# Fitting a nanobody to a Pseudomonas chemotaxis protein

The binder covers a largely helical surface of its target, a chemotaxis protein from Pseudomonas, where hydrophobic side chains lie among polar and charged ones.

Target sequence: MTQKEQQLTELLTLTSRSITHMTAAMTALSFDLLRSNDPGVRSAGTRMISRLEAVSKELDQQWALISELTGVPEPTRADAVEEVQLHSAS

Starting nanobody: EVQLVESGGGLVQAGGSLRLSCAASGFTFDRKVMTWYRQAPGKEREWVAAIFSTGRRAYADSVKGRFTISRDNSKNTVYLQMNSLKPEDTAVYYCNVLELLSEDELNEYWGQGTQVTVSS

Predicted complex (target, then binder):
Amino acid sequence: MTQKEQQLTELLTLTSRSITHMTAAMTALSFDLLRSNDPGVRSAGTRMISRLEAVSKELDQQWALISELTGVPEPTRADAVEEVQLHSAS
Amino acid sequence: EVQLVESGGGLVQAGGSLRLSCAASGFTFDRKVMTWYRQAPGKEREWVAAIFSTGRRAYADSVKGRFTISRDNSKNTVYLQMNSLKPEDTAVYYCNVLELLSEDELNEYWGQGTQVTVSS
């Protein structure tokens, strides 16, 4: 594998990890929006959750392809590495 | 149509564990987001955890690392494993299902709630 191929593989996995982290943050926010008493804010939360459901499917497809091409598994699955599950806030 | 029945609540000492179950009927998990909420006396209902139709999971910061949401598609059941329980976790826990109808429209279904009490 050439250096450029190794760098491209690293870029793809880092990009996919970034998308996964942003999706997690957006999920938490969206459920907060659903609890709002303001119908417009609840509607925004609804749209966000619908899009996050779709993104979830896209992430599964993306990581399946990355795994097939590179042998690198998705590091953010629920039963995998701790960096996916943030430390509980107290 | 859609029915949600929670079970598994009870009284437990701080540091203990409980596992909540939510049995669902009247739907399949396709395009459904399963969630848990909780409501302590005198407080607003608070989101706890969600599991998307794909199996991806999300947690509120207050429970991250201690609680795990999961599901069994063959039994149409969602679980909340609660470990390292604190008195602050005392609340009525509700199972909730979001049925995603369109980009702008969802149906929301609630269970009856199950009481969790964490002493000392």

Numbering is sequential along each chain and follows no antibody scheme. At the start, binder Thr35, Trp47, Ala50 and Leu98 surround target Phe31. The binder's CDR2 loop lies against target Thr27 and residues from Leu52 to Asp60, while CDR3 meets target Thr46, Arg47 and Arg51. All structures and binding changes here come from computation rather than laboratory measurement.

## Trial 1

Q: What does R56Y/R57I do in CDR2?

A: It is predicted to improve binding and becomes the working design. Binder Arg56 forms salt bridges with target Asp60 and Glu74 but sits near target Arg77, a like charge. Tyrosine instead hydrogen-bonds to target Thr23, Ala24 and Thr27, while binder Ile57 only grazes the surface. Neither mutation can be credited alone.

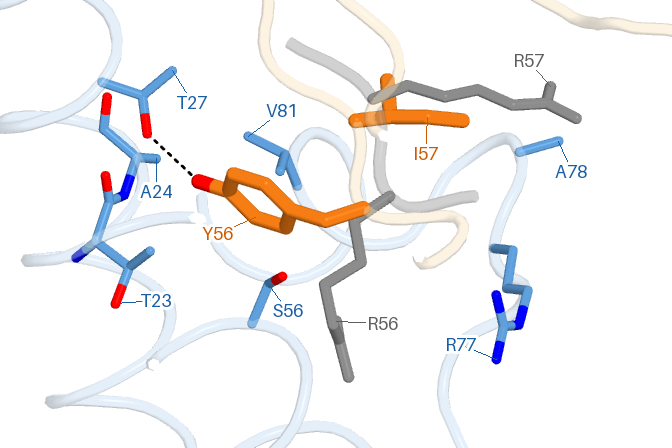
R56Y/R57I near target Thr23, Ala24, Thr27 and Arg77, with old side chains gray, new ones orange and target residues blue. Each close-up shows one of several predicted models, with close polar atoms joined by dashes; the discussion ignores those that don't recur across predictions.

## Trial 2

Q: How does Y59I/S102E fare?

A: Predicted binding is about the same, so the working design stays. Binder position 59 has no steady contact either way. Binder position 102 loses its backbone hydrogen bond to target Ser50, perhaps offset by new CDR2 contacts with target Ala78.

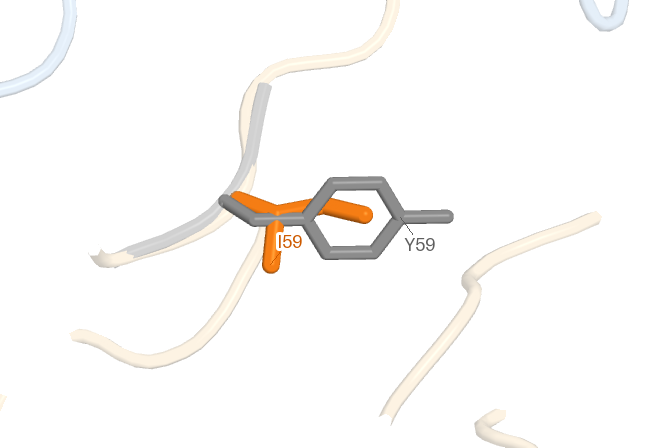
Y59I, with the old binder laid onto the new pose and no target residue close enough to draw.

## Trial 3

Q: What follows from V33M/F52T/I57Q?

A: Predicted binding is far weaker. Binder Phe52 rests against target Thr27, Leu52 and Glu53, whereas threonine meets only target Phe31, in a different pose. Losing the ring plausibly outweighs binder Met33's added contacts with target Ile49 and Glu53.

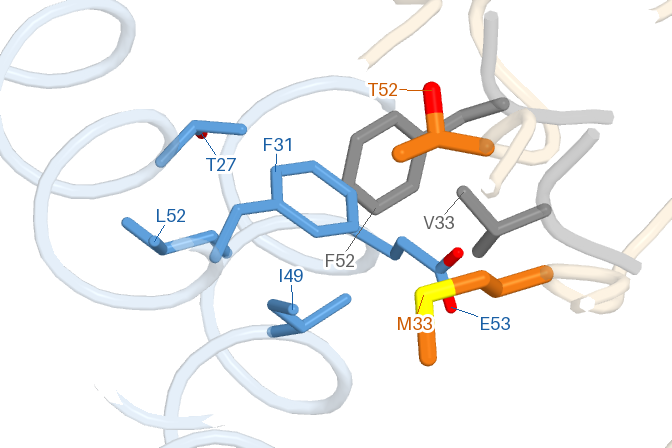
F52T and V33M among target Thr27, Phe31, Ile49, Leu52 and Glu53.

## Trial 4

Q: Does F52Y/G55N/Y56L make a difference?

A: The prediction is essentially unchanged, and nothing is kept. Binder Tyr52 hydrogen-bonds to target Thr27, and binder Asn55 reaches target Asp60 and Arg77. These gains may balance the hydrogen bonds lost with binder Tyr56.

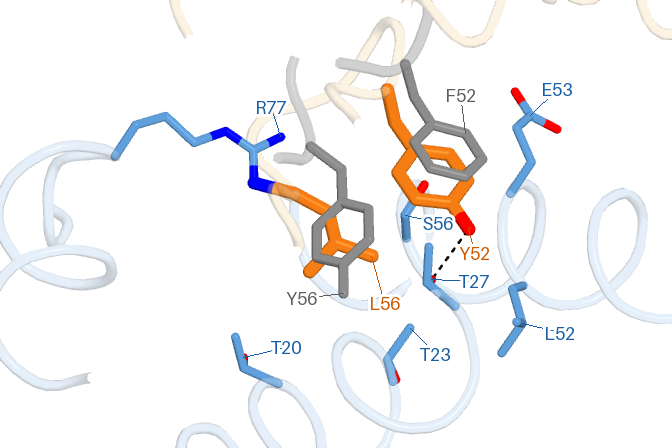
Y56L and F52Y beside target Thr23, Thr27, Leu52 and Ser56.

## Trial 5

Q: Where does I57P/S102T land?

A: It comes out behind in the prediction. The mutated positions change little in their own contacts, but the pose shifts and binder Arg31 loses its salt bridge to target Glu53. Proline's constrained backbone may contribute.

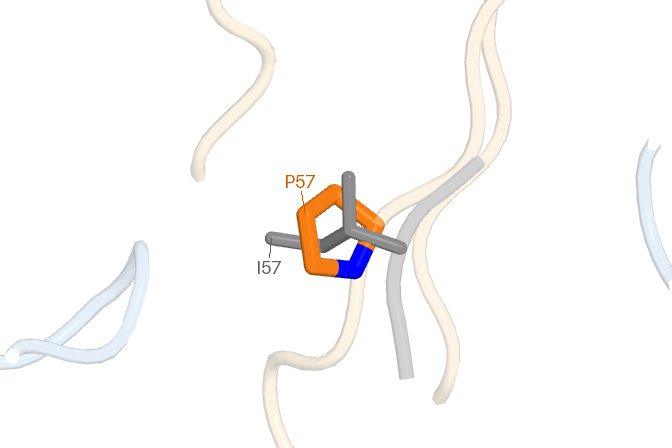
I57P, with the old binder overlaid on the new pose and no target residue in drawing range.

## Trial 6

Q: What happens with R31N/E108W?

A: The pair is predicted to impair binding greatly. Two salt bridges disappear: binder Arg31 to target Glu53, and binder Glu108 to target Arg35. Tryptophan's contact with target Leu34 and new salt bridges elsewhere apparently cannot compensate.

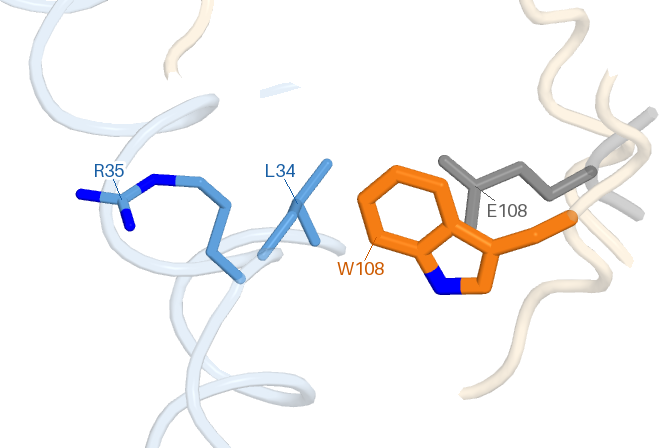
E108W next to target Leu34 and Arg35.

## Trial 7

Q: How about G55L/D104E/E108Y?

A: Predicted binding is much weaker. Beforehand, binder Asp104 lies against target Arg47 and binder Glu108 pairs with target Arg35. The variant cannot be placed reliably, so its contacts offer no explanation.

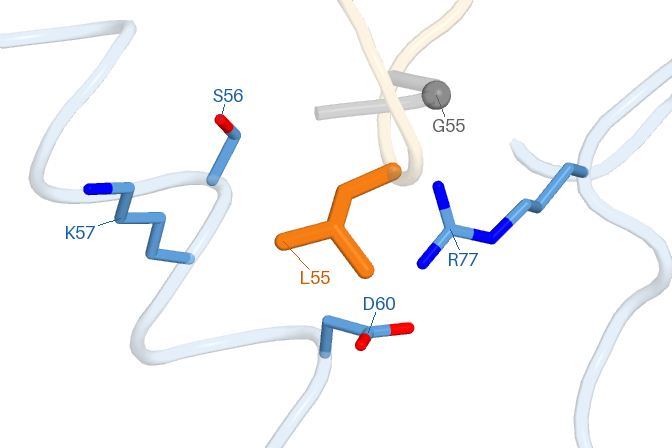
G55L, laid onto the earlier design's pose, near target Ser56, Lys57, Asp60 and Arg77.

## Trial 8

Q: What is the effect of V33S/Y56W/Y59L?

A: It is predicted to impair binding. Binder Trp56 touches a broad patch including target Leu59 and Trp63, but lacks tyrosine's hydrogen bonds. Target Glu53 gains a hydrogen bond from binder Ser33 and loses its salt bridge with binder Arg31. Broader contact need not mean a better fit.

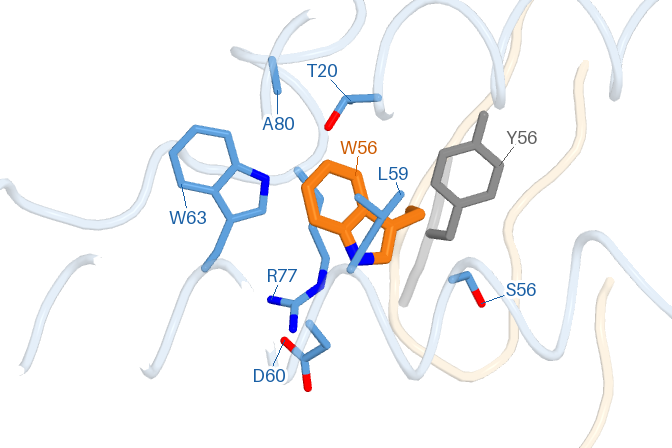
Y56W among target Thr20, Ser56, Leu59, Trp63 and Arg77.

## Trial 9

Q: What does G55N/Y56L do on its own?

A: It comes out ahead in the prediction and becomes the working design. Where glycine hardly reaches the target, binder Asn55 hydrogen-bonds to target Asp60 and Arg77. Binder Leu56 nestles against target Thr23, Leu52 and Ser56. Trial 4 differs only by F52Y, which suggests that the extra hydroxyl cancels this pair's benefit.

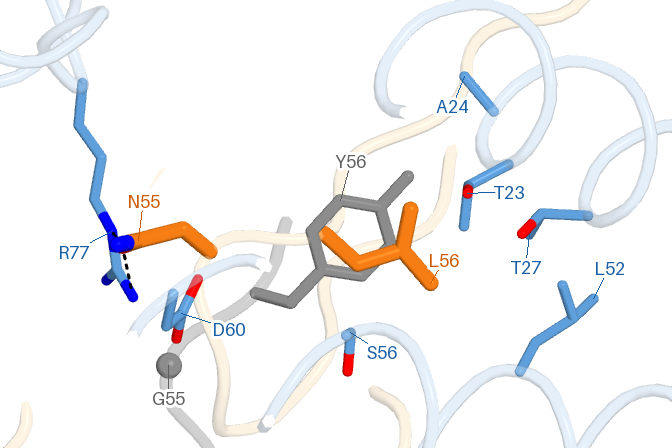
Y56L and G55N with target Thr23, Leu52, Ser56, Asp60 and Arg77.

## Trial 10

Q: How does S53Y/T54Q/L106M compare?

A: Predicted binding holds level, and the working design stays. Binder Tyr53 adds a hydrogen bond to target Glu53, while binder Gln54 trades threonine's contacts for backbone hydrogen bonds to target Asp60 and Thr76. Binder position 106 exchanges target Leu34 for Ile49.

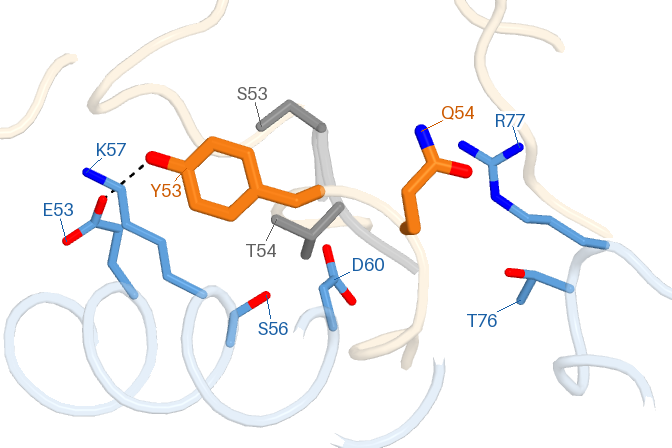
T54Q and S53Y near target Glu53, Lys57, Asp60 and Thr76.

## Trial 11

Q: And S53Y/I57R?

A: Predicted binding is weaker. Here binder Tyr53 finds no lasting partner, and binder Asn55 loses its backbone hydrogen bond to target Asp60. Binder Arg57 brushes target Arg77, so charge repulsion is one possible cause.

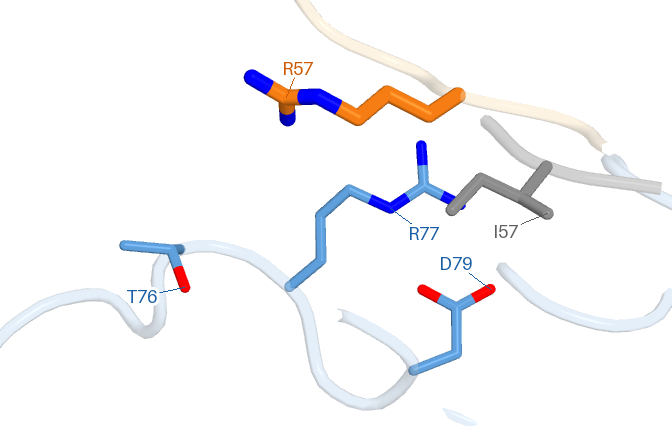
I57R beside target Thr76, Arg77 and Asp79.

## Trial 12

Q: What comes of Y59Q/E108K?

A: The variant comes out behind in the prediction. Binder position 59 stays peripheral, but reversing the charge at 108 removes the salt bridge to target Arg35, the likelier cause. Binder Arg31 also parts from target Glu53.

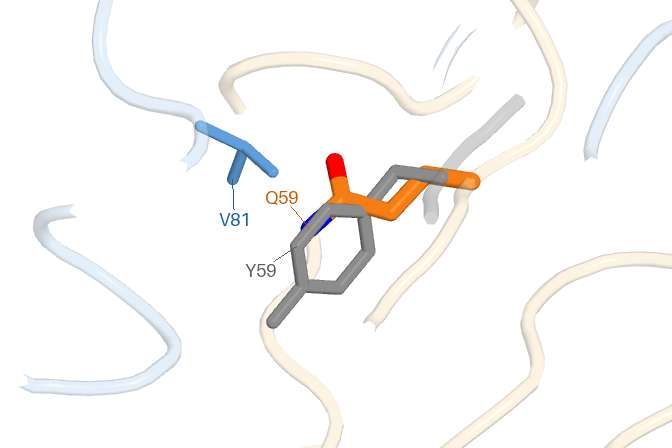
Y59Q near target Val81.

## Trial 13

Q: Does T35S/T54Q/L106M alter the picture?

A: Predicted binding is about equal, so these mutations are set aside. Binder Ser35 touches target Phe31 as threonine does. Binder Gln54 leaves target Ser56 and Lys57 for Glu74 and Thr76, and binder Met106 gains target Ile49 as binder Leu100 loses it.

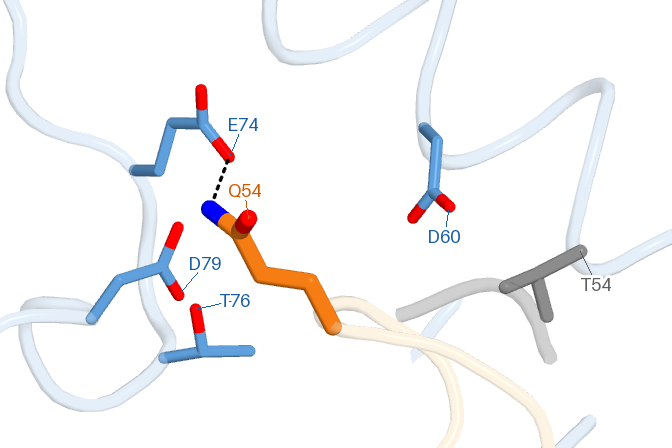
T54Q, with the old binder laid onto the new pose, near target Asp60, Glu74 and Thr76.

## Trial 14

Q: What does T35S/S53Y/T54Q bring?

A: Predicted binding is stronger, and this becomes the working design. Binder Ser35 stays on target Phe31. Binder Tyr53 engages target Glu53 and Lys57 more fully than serine, and binder Gln54 hydrogen-bonds to target Asp60 and Glu74. Given trials 10 and 13, the three mutations may work together, or L106M may mask a gain there.

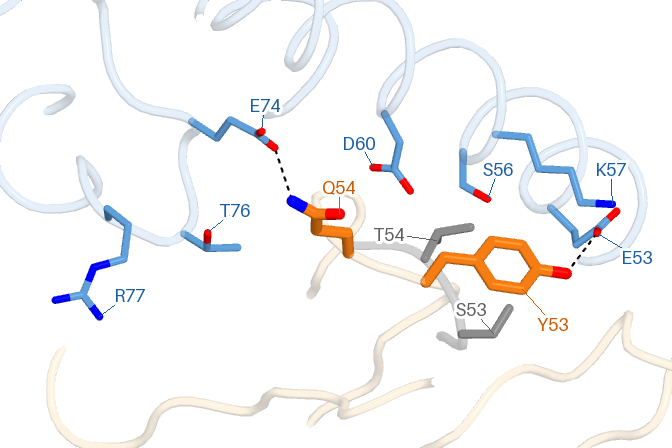
T54Q and S53Y with target Glu53, Lys57, Asp60 and Glu74.

## Trial 15

Q: How does the interface take A58V/E103Y?

A: These mutations are predicted to impair binding. Binder Val58 adds contact with target Ala28, but binder position 103 gives up its salt bridge with target Arg51 to lean on target Arg47, probably an unfavorable exchange.

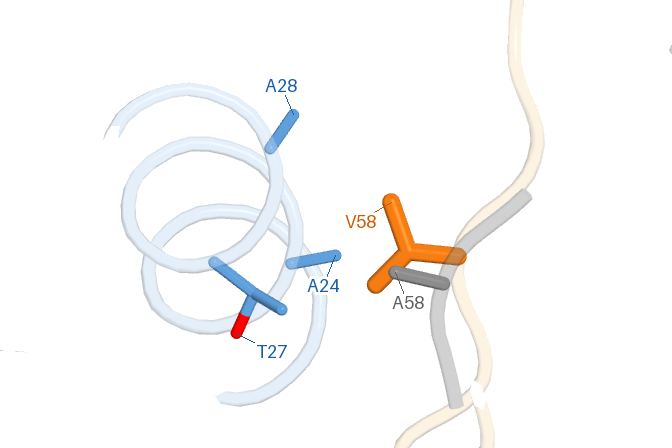
A58V against target Ala24, Thr27 and Ala28.

## Trial 16

Q: What results from S35D/S102N?

A: It comes out far behind in the prediction. Binder Asp35 loses serine's contact with target Phe31, while binder position 102 remains marginal. Burying a charge beside an aromatic ring is costly, which may explain the shifted pose.

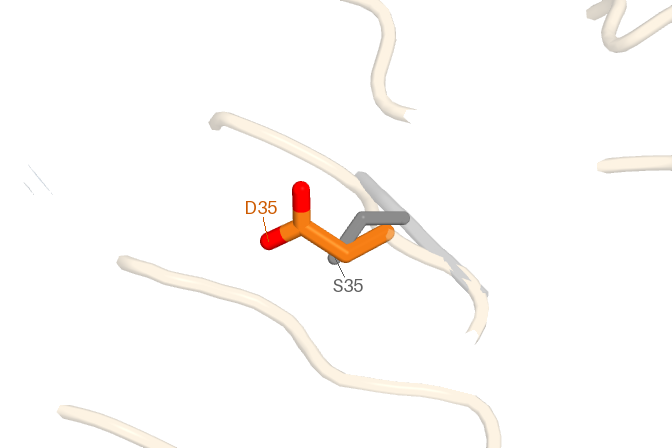
S35D, with the old binder superposed on the new pose and no target residue near enough to show.

## What this target wants from a binder

The best design comes from trial 14 and carries T35S/S53Y/T54Q/G55N/R56L/R57I. Its predicted binding is far stronger than the starting nanobody's, with a confidently modelled interface.

Final sequence: EVQLVESGGGLVQAGGSLRLSCAASGFTFDRKVMSWYRQAPGKEREWVAAIFYQNLIAYADSVKGRFTISRDNSKNTVYLQMNSLKPEDTAVYYCNVLELLSEDELNEYWGQGTQVTVSS

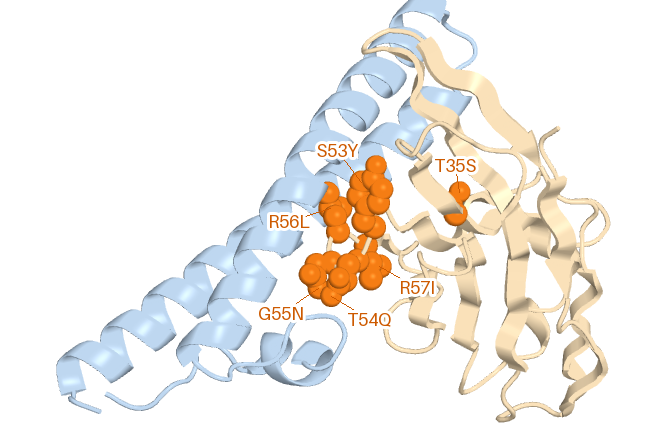
The final complex, with the target pale blue, the binder pale orange and side chains that differ from the start as orange spheres.

The predictions favor an uncharged pocket around target Phe31, built from binder Val33, Ser35, Trp47, Ala50 and Leu98. Next to it, they favor phenylalanine at binder position 52 and leucine at 56, both against target Leu52. Hydrogen-bonding side chains suit the turn between them: binder Tyr53 for target Glu53, and binder Gln54 and Asn55 for target Asp60 and Glu74.

They also favor keeping three charge pairs: binder Arg31 with target Glu53, binder Glu103 with target Arg51, and binder Glu108 with target Arg35.

The predictions argue against breaking those pairs, and against binder aspartate at 35, threonine at 52, tryptophan at 56, and proline or arginine at 57. Each of these appears alongside other mutations, so its individual cost remains an inference.